Side-chain replacements in a nanobody against an addiction module antitoxin

The target is an addiction module antitoxin from Cyanobacteriota.

Target sequence: MPNESPLVNIDLSPESKRNLRDLAKRYRNIRSDIEPVIEQIQVGDFIGDRISGLGEEYRIYKVRVKNSNIQKGKSGGYRLIYQVESPTSVLLLTIYSKSDQEDLTANDILDIINQV

Starting nanobody, numbered sequentially along the chain: DVQLVESGGGLVQAGGSLRLSCAASGFTVGTSKNIWGRQAPGKGREWVSFIASSGGYQAYASSVKGRFTISRDNAKNTLYLQMNNLKPEDTALYYCAKIGGGFSIEPDSWGQGTQVTVSS

In silico complex, binder last:
């Protein structure tokens, strides 16, 4: 009768909306580069490395995504940070290019969560 | 202009099989996320099956798992739903839909549907 949720909803934080907008101006292939990751999350495959140091109540993952607009041999792929809020709901906390900034700390991530 | 046209519905006895087709135009089935959904009389819409744009992943509602199979033929730009071991509770209007790209999980286009009626 009622189905378990078959597709996971992905909401975007204000930071992730801004960052996607800004990255798209520089990297025209970003949509195609991240689409496989988006689709895996949407079908409930919560890929990536779970971020430690945030407490057990926060299920937060980091996914490394290649940036096809960057030349071979250069570091600078995308990092996509998302929180699993429930089996059917995910919040994209942020996305950034490694070429633009250092990896986020646990405190950086908590700050993003508190701004949501 | 996106169009989805379902066919293959009909009256079938319990335990029987049907294959539904969804002919698509205005977009490429092979690079989009697609679903089959259904609506029984007096009930809300429910999803039935999903096929990922990558083509390698399919999902099914628990009520149809093991009995229904979603597939596609990219050369014909057509989605299929093979329905086996049909039960009276499978009686519904079946429709296919295209899911919007990116972060969307909501249909942005769907067909008018094809009626499946399962008698006991």
């Amino acid at each position: 009768m009622p189905n378990e949720s078959p597709l996971v909803n992905i909401d975007l934080s204000p930071e992730s909306k801004r960052n996607l907008r800004d990255l798209a101006k520089r990297y025209r292939n970003i949509r195609s580069d991240i689409e496989p990751v988006i689709e895996q999350i949407q079908v409930g495959d919560f890929i990536g490395d779970r971020i430690s140091g945030l407490g057990e109540e926060y299920r937060i993952y980091k996914v490394r995504v290649k940036n096809s607009n960057i030349q071979k041999g250069k570091s600078g792929g995308y990092r996509l940070i998302y929180q699993v809020e429930s089996p059917t709901s995910v919040l994209l906390l942020t996305i950034y290019s490694k070429s633009d900034q250092e990896d986020l700390t646990a405190n950086d991530i908590l700050d993003i969560i508190n701004q949501v | 202009d996106v169009q989805l046209v379902e066919s293959g519905g009909g009256l079938v006895q319990a335990g029987g099989s049907l294959r539904l087709s969804c002919a698509a135009s205005g977009f490429t089935v092979g690079t989009s996320k697609n679903i089959w959904g259904r609506q029984a009389p007096g009930k809300g819409r429910e999803w039935v099956s999903f096929i990922a744009s990558s083509g390698g992943y399919q999902a099914y509602a628990s009520s149809v798992k093991g009995r229904f199979t979603i597939s596609r033929d990219n050369a014909k730009n057509t989605l299929y739903l093979q329905m086996n071991n049909l039960k009276p509770e499978d009686t519904a209007l079946y429709y296919c839909a295209k899911i919007g790209g990116g972060f969307s999980i909501e249909p942005d286009s769907w067909g008018q549907g094809t009626q499946v009626t399962v008698s006991s």

All structures and outcomes described here are computed predictions that have not been verified by measurement.

The first candidate carries F50Y and F103M. As far as binding the target goes, the pair is predicted to be detrimental. In the starting nanobody, Phe50 of CDR2 rests against target Leu7 and Val43, while Phe103 of CDR3 sits among target Ile10, Leu12, Leu20, Ile38 and Leu92. An added hydroxyl or a lost ring could suit these hydrophobic surfaces poorly, but the candidate cannot be placed reliably. The starting design remains the parent, the best design so far and the basis for comparison.

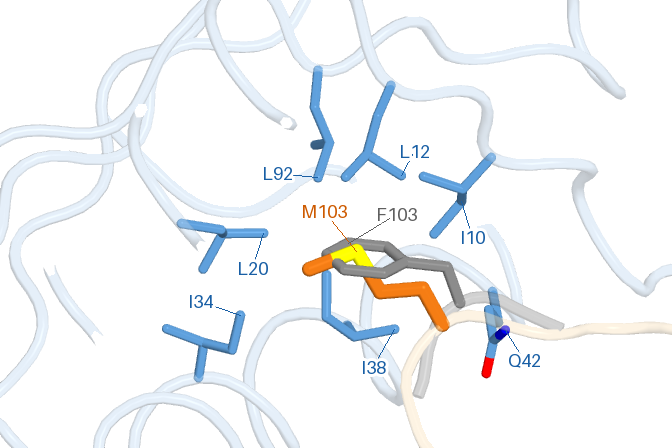
F103M, with the old side chain gray and the new one orange, among target residues in blue, including Leu12, Leu20, Ile38 and Leu92. Dashes in these pictures mark polar contacts in a single prediction; the text follows the consensus of the predictions, so the two can differ.

With K33Y and S104Q, the nanobody is predicted to bind far worse. The parent's Lys33, in CDR1, forms a salt bridge with target Glu35, lies against Glu39 and hydrogen-bonds to Gln42, which also bonds to the backbone of binder Ser104. The new contacts are uncertain, but removing a positive charge beside acidic residues is a plausible cost.

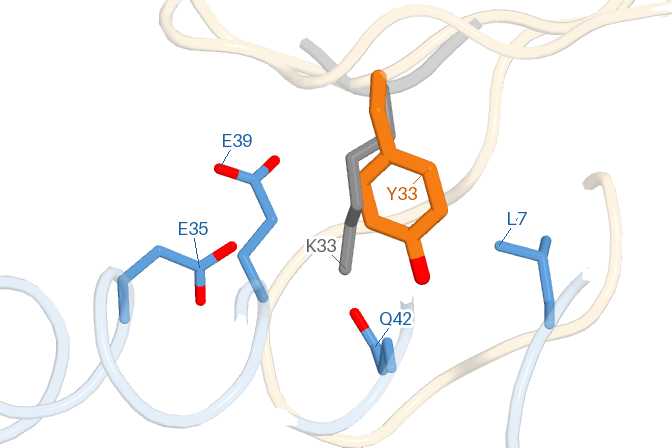
K33Y, laid onto the parent's pose, near target Glu35, Glu39 and Gln42.

With S54N and I105L, predicted binding stays about level, and the parent is kept. Binder Ser54 only grazes target Glu39, and asparagine finds no lasting partner. Leucine at binder position 105 covers target Leu7, Val8, Asn9 and Gln42 as isoleucine does, suggesting that either isomer fits, although the binder's Ser104 loses its backbone bond.

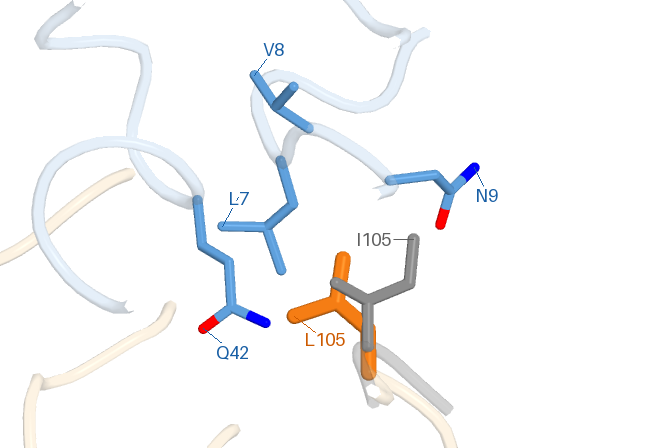
I105L beside target Leu7, Val8, Asn9 and Gln42.

For binding, S53N with Y57F is predicted to be roughly neutral, and neither is carried forward. In CDR2, Asn53 keeps the backbone hydrogen bond to target Glu39 but loses the one made by serine's hydroxyl. Binder Phe57 reaches target Glu39 and Gln40 as well as Val43, and framework Trp47 gains a bond to the backbone of target Ser5. The gains and the loss may cancel.

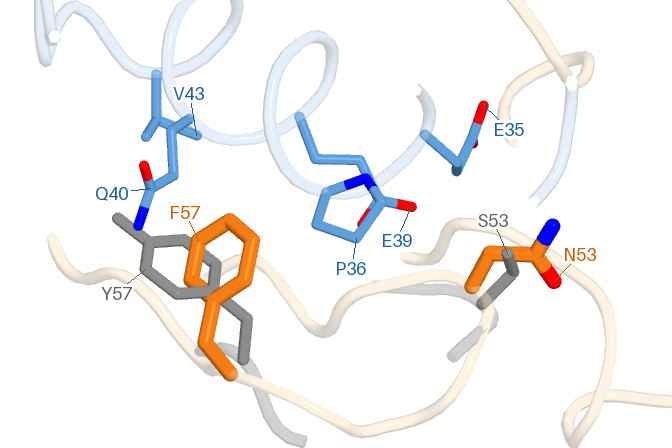
Y57F and S53N near target Glu39, Gln40 and Val43, with the parent laid onto the new pose.

The candidate with A52K and S53R is modelled as binding worse. The parent's small Ala52 and Ser53 sit close against target Glu39, with the serine hydrogen-bonded to it. Positive charges might seem suited to a glutamate, but these long side chains may lack room. No dependable pose is available to confirm this.

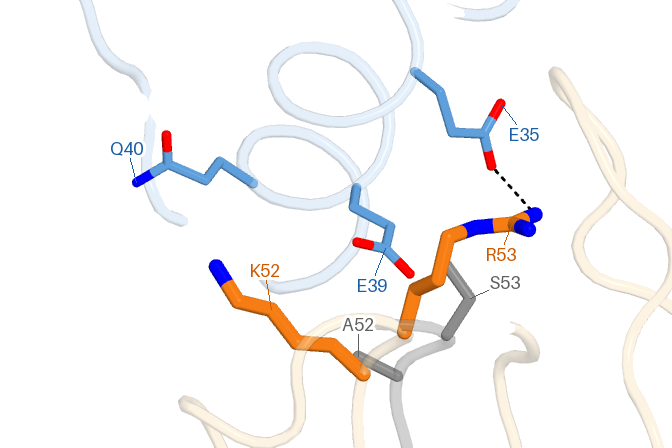
A52K and S53R near target Glu35, Glu39 and Gln40.

When Y57T is combined with F103M, predicted binding goes down. Binder Thr57 still touches target Val43. Met103 keeps the backbone bond to target Gln42 and contact with Leu12 and Ile38, but no longer reaches Ile10, Leu20 or Leu92. Elsewhere in the binder, Lys33 loses its salt bridge and hydrogen bond, and Ser104 its backbone bond, while Ser53 gains a bond to target Glu35. Poorer filling of the hydrophobic pocket is a likely cause, though F103M is not tested alone.

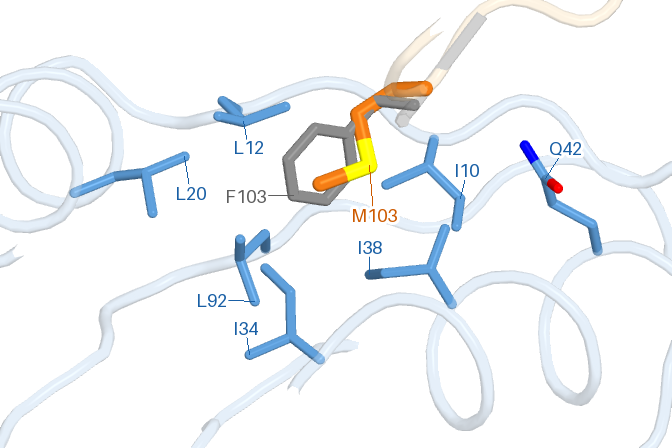
F103M among target Ile10, Leu12, Leu20, Ile38 and Leu92.

As far as binding goes, F103N with I105F is predicted to be severely detrimental. The candidate has no trustworthy pose, so any explanation rests on the parent. Asparagine would put a small polar group in the pocket that binder Phe103 fills, and a ring replacing binder Ile105 might crowd target Val8 and Asn9.

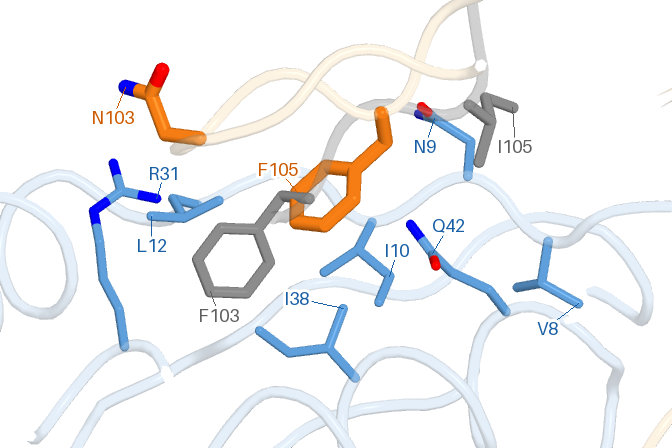
F103N and I105F, laid onto the parent's pose, near target Val8, Asn9, Leu12 and Ile38.

The K33R and G102R candidate is expected to bind far worse. In the parent, both the Lys33 side chain and the Gly102 backbone hydrogen-bond to target Gln42. Bulky arginines so close together might crowd or repel each other, but the model leaves their placement unresolved.

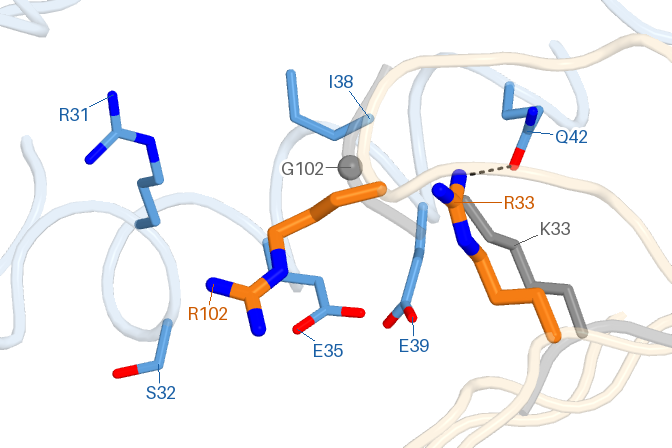
G102R and K33R near target Arg31, Glu35, Glu39 and Gln42.

With G102L alone, predicted binding goes up. Glycine at this CDR3 position offers only its backbone bond to target Gln42, whereas leucine lies across the helical target residues Arg31, Ile34, Glu35 and Ile38. Target Glu35 also exchanges its salt bridge with binder Lys33 for a hydrogen bond with binder Ser53. Covering the isoleucines and the nonpolar stems of their charged neighbours probably outweighs the lost bonds. This candidate becomes the parent.

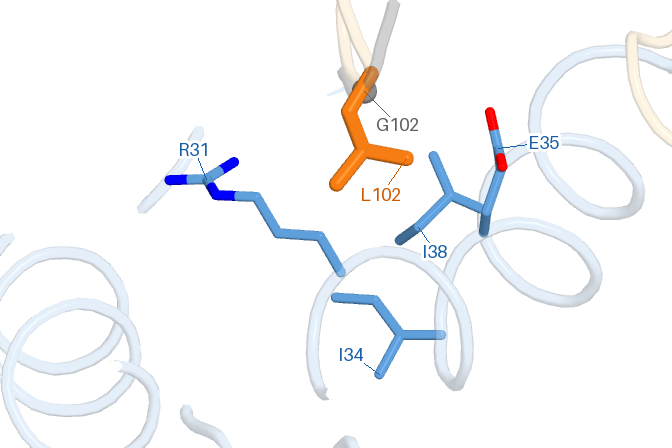
G102L beside target Arg31, Ile34, Glu35 and Ile38.

In terms of binding, L102M is computed to be about neutral. Methionine covers the same target residues and makes a backbone bond to target Gln42, while binder Lys33 loses its bond to that glutamine. The patch seems to accept either hydrophobic side chain, and leucine stays.

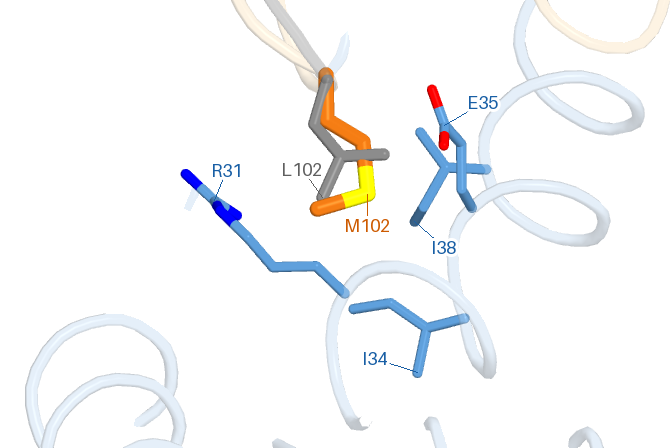
L102M beside target Arg31, Ile34, Glu35 and Ile38.

The candidate with L102N and P107L is predicted to bind far worse. Binder Asn102 only skims the patch that leucine covers, and position 107 loses a faint contact with target Met1. The nanobody shifts, its Phe50 leaving target Leu7 and meeting Glu39, and its Trp47 reaching target Ser5 and Val43. A polar amide is probably a poor substitute for leucine here, although removing proline may also loosen CDR3.

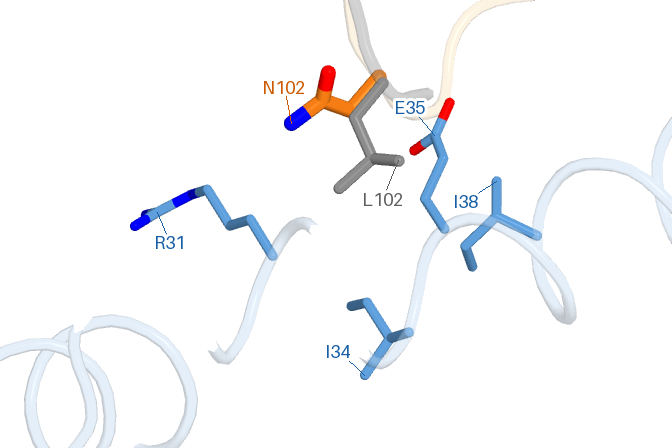
L102N beside target Arg31, Ile34, Glu35 and Ile38.

With K33T and S54T, modelled binding falls steeply. The parent's Lys33 lies along target Glu39 and bonds to Gln42, whereas the shorter threonine only hydrogen-bonds to Glu39. Binder Ser54 has a backbone bond to target Glu39 in this parent, and Thr54 makes no stable contact. Either loss could contribute.

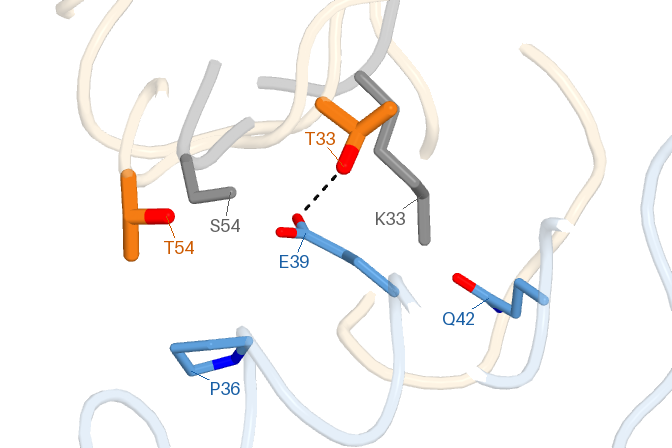
K33T and S54T near target Pro36, Glu39 and Gln42.

For binding the target, K33Y with S54Y is predicted to be strongly detrimental. Binder Tyr33 leans on target Glu39 and Gln42 without lysine's hydrogen bond, and Tyr54 trades the backbone bond to target Glu39 for a glancing contact with Glu35. Aromatic bulk apparently does not make up for these polar interactions.

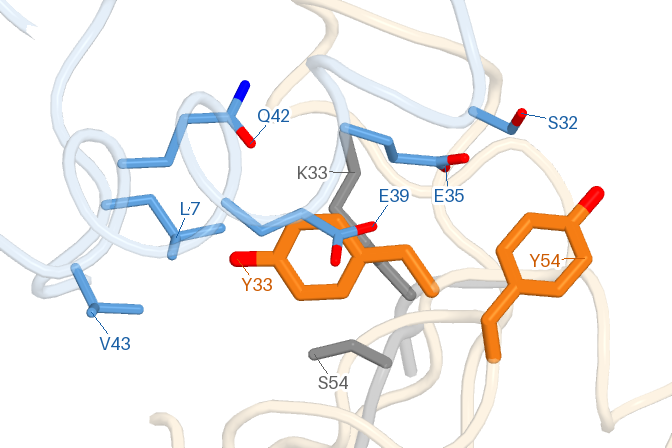
K33Y and S54Y near target Glu35, Glu39 and Gln42.

The candidate with Y57P and L102T is predicted to bind better. The parent's Tyr57 touches target Gln40 and Val43 and hydrogen-bonds to the former, whereas proline sits against target Glu39 and Val43. Binder Thr102 keeps target Glu35 and Ile38 but gives up Arg31 and Ile34. These contacts do not explain the gain. Proline may stiffen CDR2 favorably, but neither replacement is isolated. Both pass into the new parent.

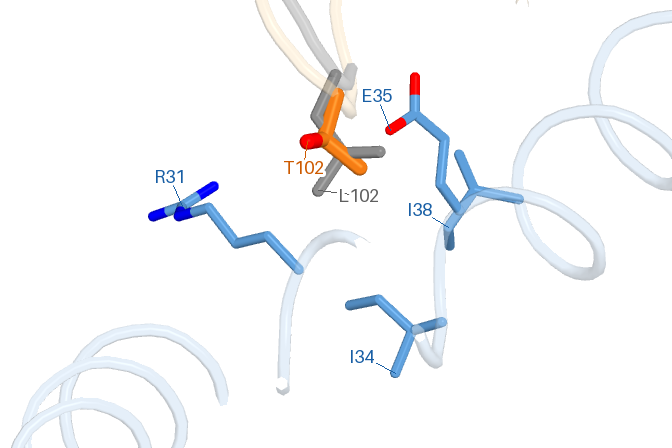
L102T beside target Arg31, Ile34, Glu35 and Ile38.

With N34M and T102L, predicted binding rises. Binder Leu102 regains target Arg31 and Ile34, and Pro57 now also touches target Gln40. Binder position 34, in CDR1, has no persistent target contact before or after, so any effect of methionine is presumably indirect. Leucine's wider coverage may help, but the credit cannot be divided. This candidate becomes the parent.

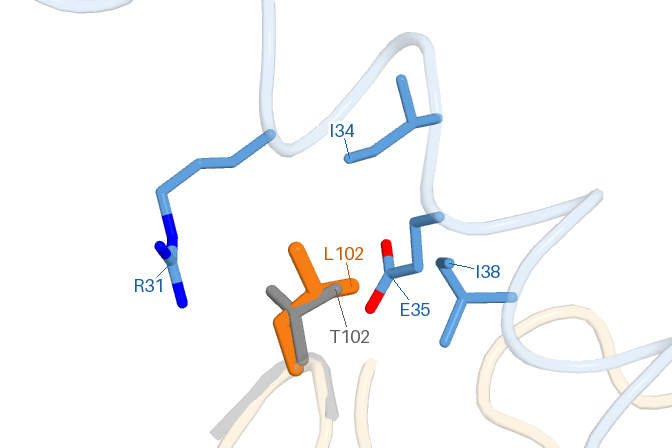
T102L beside target Arg31, Ile34, Glu35 and Ile38.

As far as binding goes, A52Y with S54H is expected to be highly detrimental. Binder Tyr52 extends past target Glu39 to Leu7 and Val43, His54 brushes target Glu35 instead of Glu39, and Pro57 loses target Gln40. The tyrosine may intrude on a surface that binder Phe50 already covers, so its added contacts need not mean a better fit.

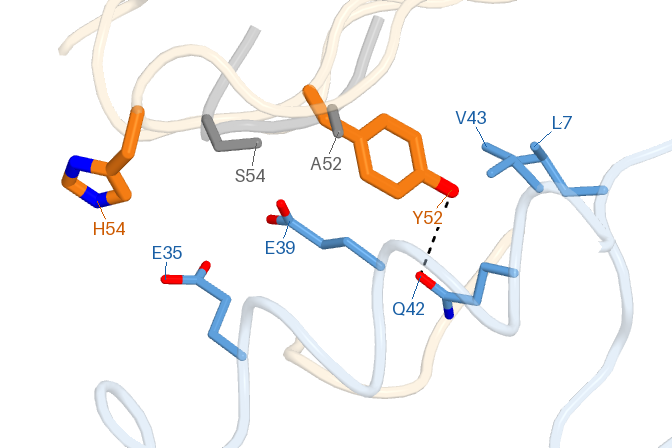
A52Y and S54H near target Leu7, Glu35, Glu39 and Val43.

With F50R and S54N, the nanobody is modelled as binding far worse. Its Arg50 forms a salt bridge with target Glu39 and a hydrogen bond to Gln42, but abandons Leu7 and Val43. Framework Glu46 and Trp47 lose their hold on target Asn3, and Trp47 also leaves target Pro6. Binder position 54 stays marginal, grazing target Ser32 instead of Glu39. Since S54N appeared earlier in a neutral pair, losing the phenylalanine is the likelier cause.

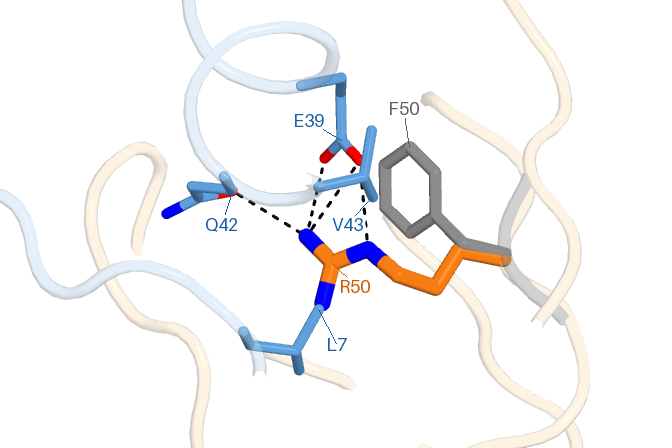
F50R near target Leu7, Glu39, Gln42 and Val43, with the parent laid onto the new pose.

The best design overall carries N34M, Y57P and G102L. It is predicted to bind far better than the start, and its interface is modelled with confidence.

Final sequence: DVQLVESGGGLVQAGGSLRLSCAASGFTVGTSKMIWGRQAPGKGREWVSFIASSGGPQAYASSVKGRFTISRDNAKNTLYLQMNNLKPEDTALYYCAKIGGLFSIEPDSWGQGTQVTVSS

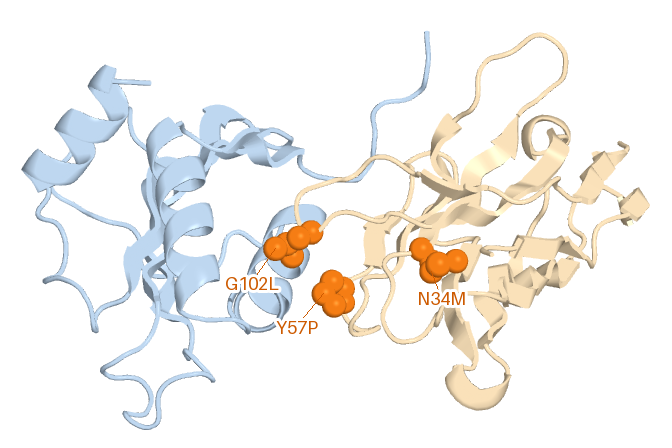
The final complex, with the target pale blue, the binder pale orange and the side chains that differ from the start as orange spheres.

Against this target, the predictions favor hydrophobic side chains in CDR3. Binder Phe103 fills the pocket of target Leu12, Leu20, Ile38 and Leu92. Leucine or methionine at binder position 102 covers the patch around target Ile34 and Ile38, and threonine is also workable alongside Pro57. Isoleucine or leucine at 105 lies along target Leu7 to Asn9. Outside CDR3, the favored binder keeps Phe50 against target Leu7 and Val43, Pro57 beside Val43, and Glu46, Trp47 and Ala59 along the target's N-terminal loop.

The predictions also favor hydrogen bonds to the target's helical surface. Binder Lys33 and the backbones of Phe103 and Ser104 engage target Gln42, while binder Ser53, next to a small Ala52, engages target Glu35 and Glu39. They disfavor candidates that replace binder Lys33, Phe50 or Phe103, enlarge position 52, or put asparagine or arginine at 102, although each of these cautions rests on paired replacements. Despite the target's glutamates, every candidate that adds arginine is predicted to bind worse.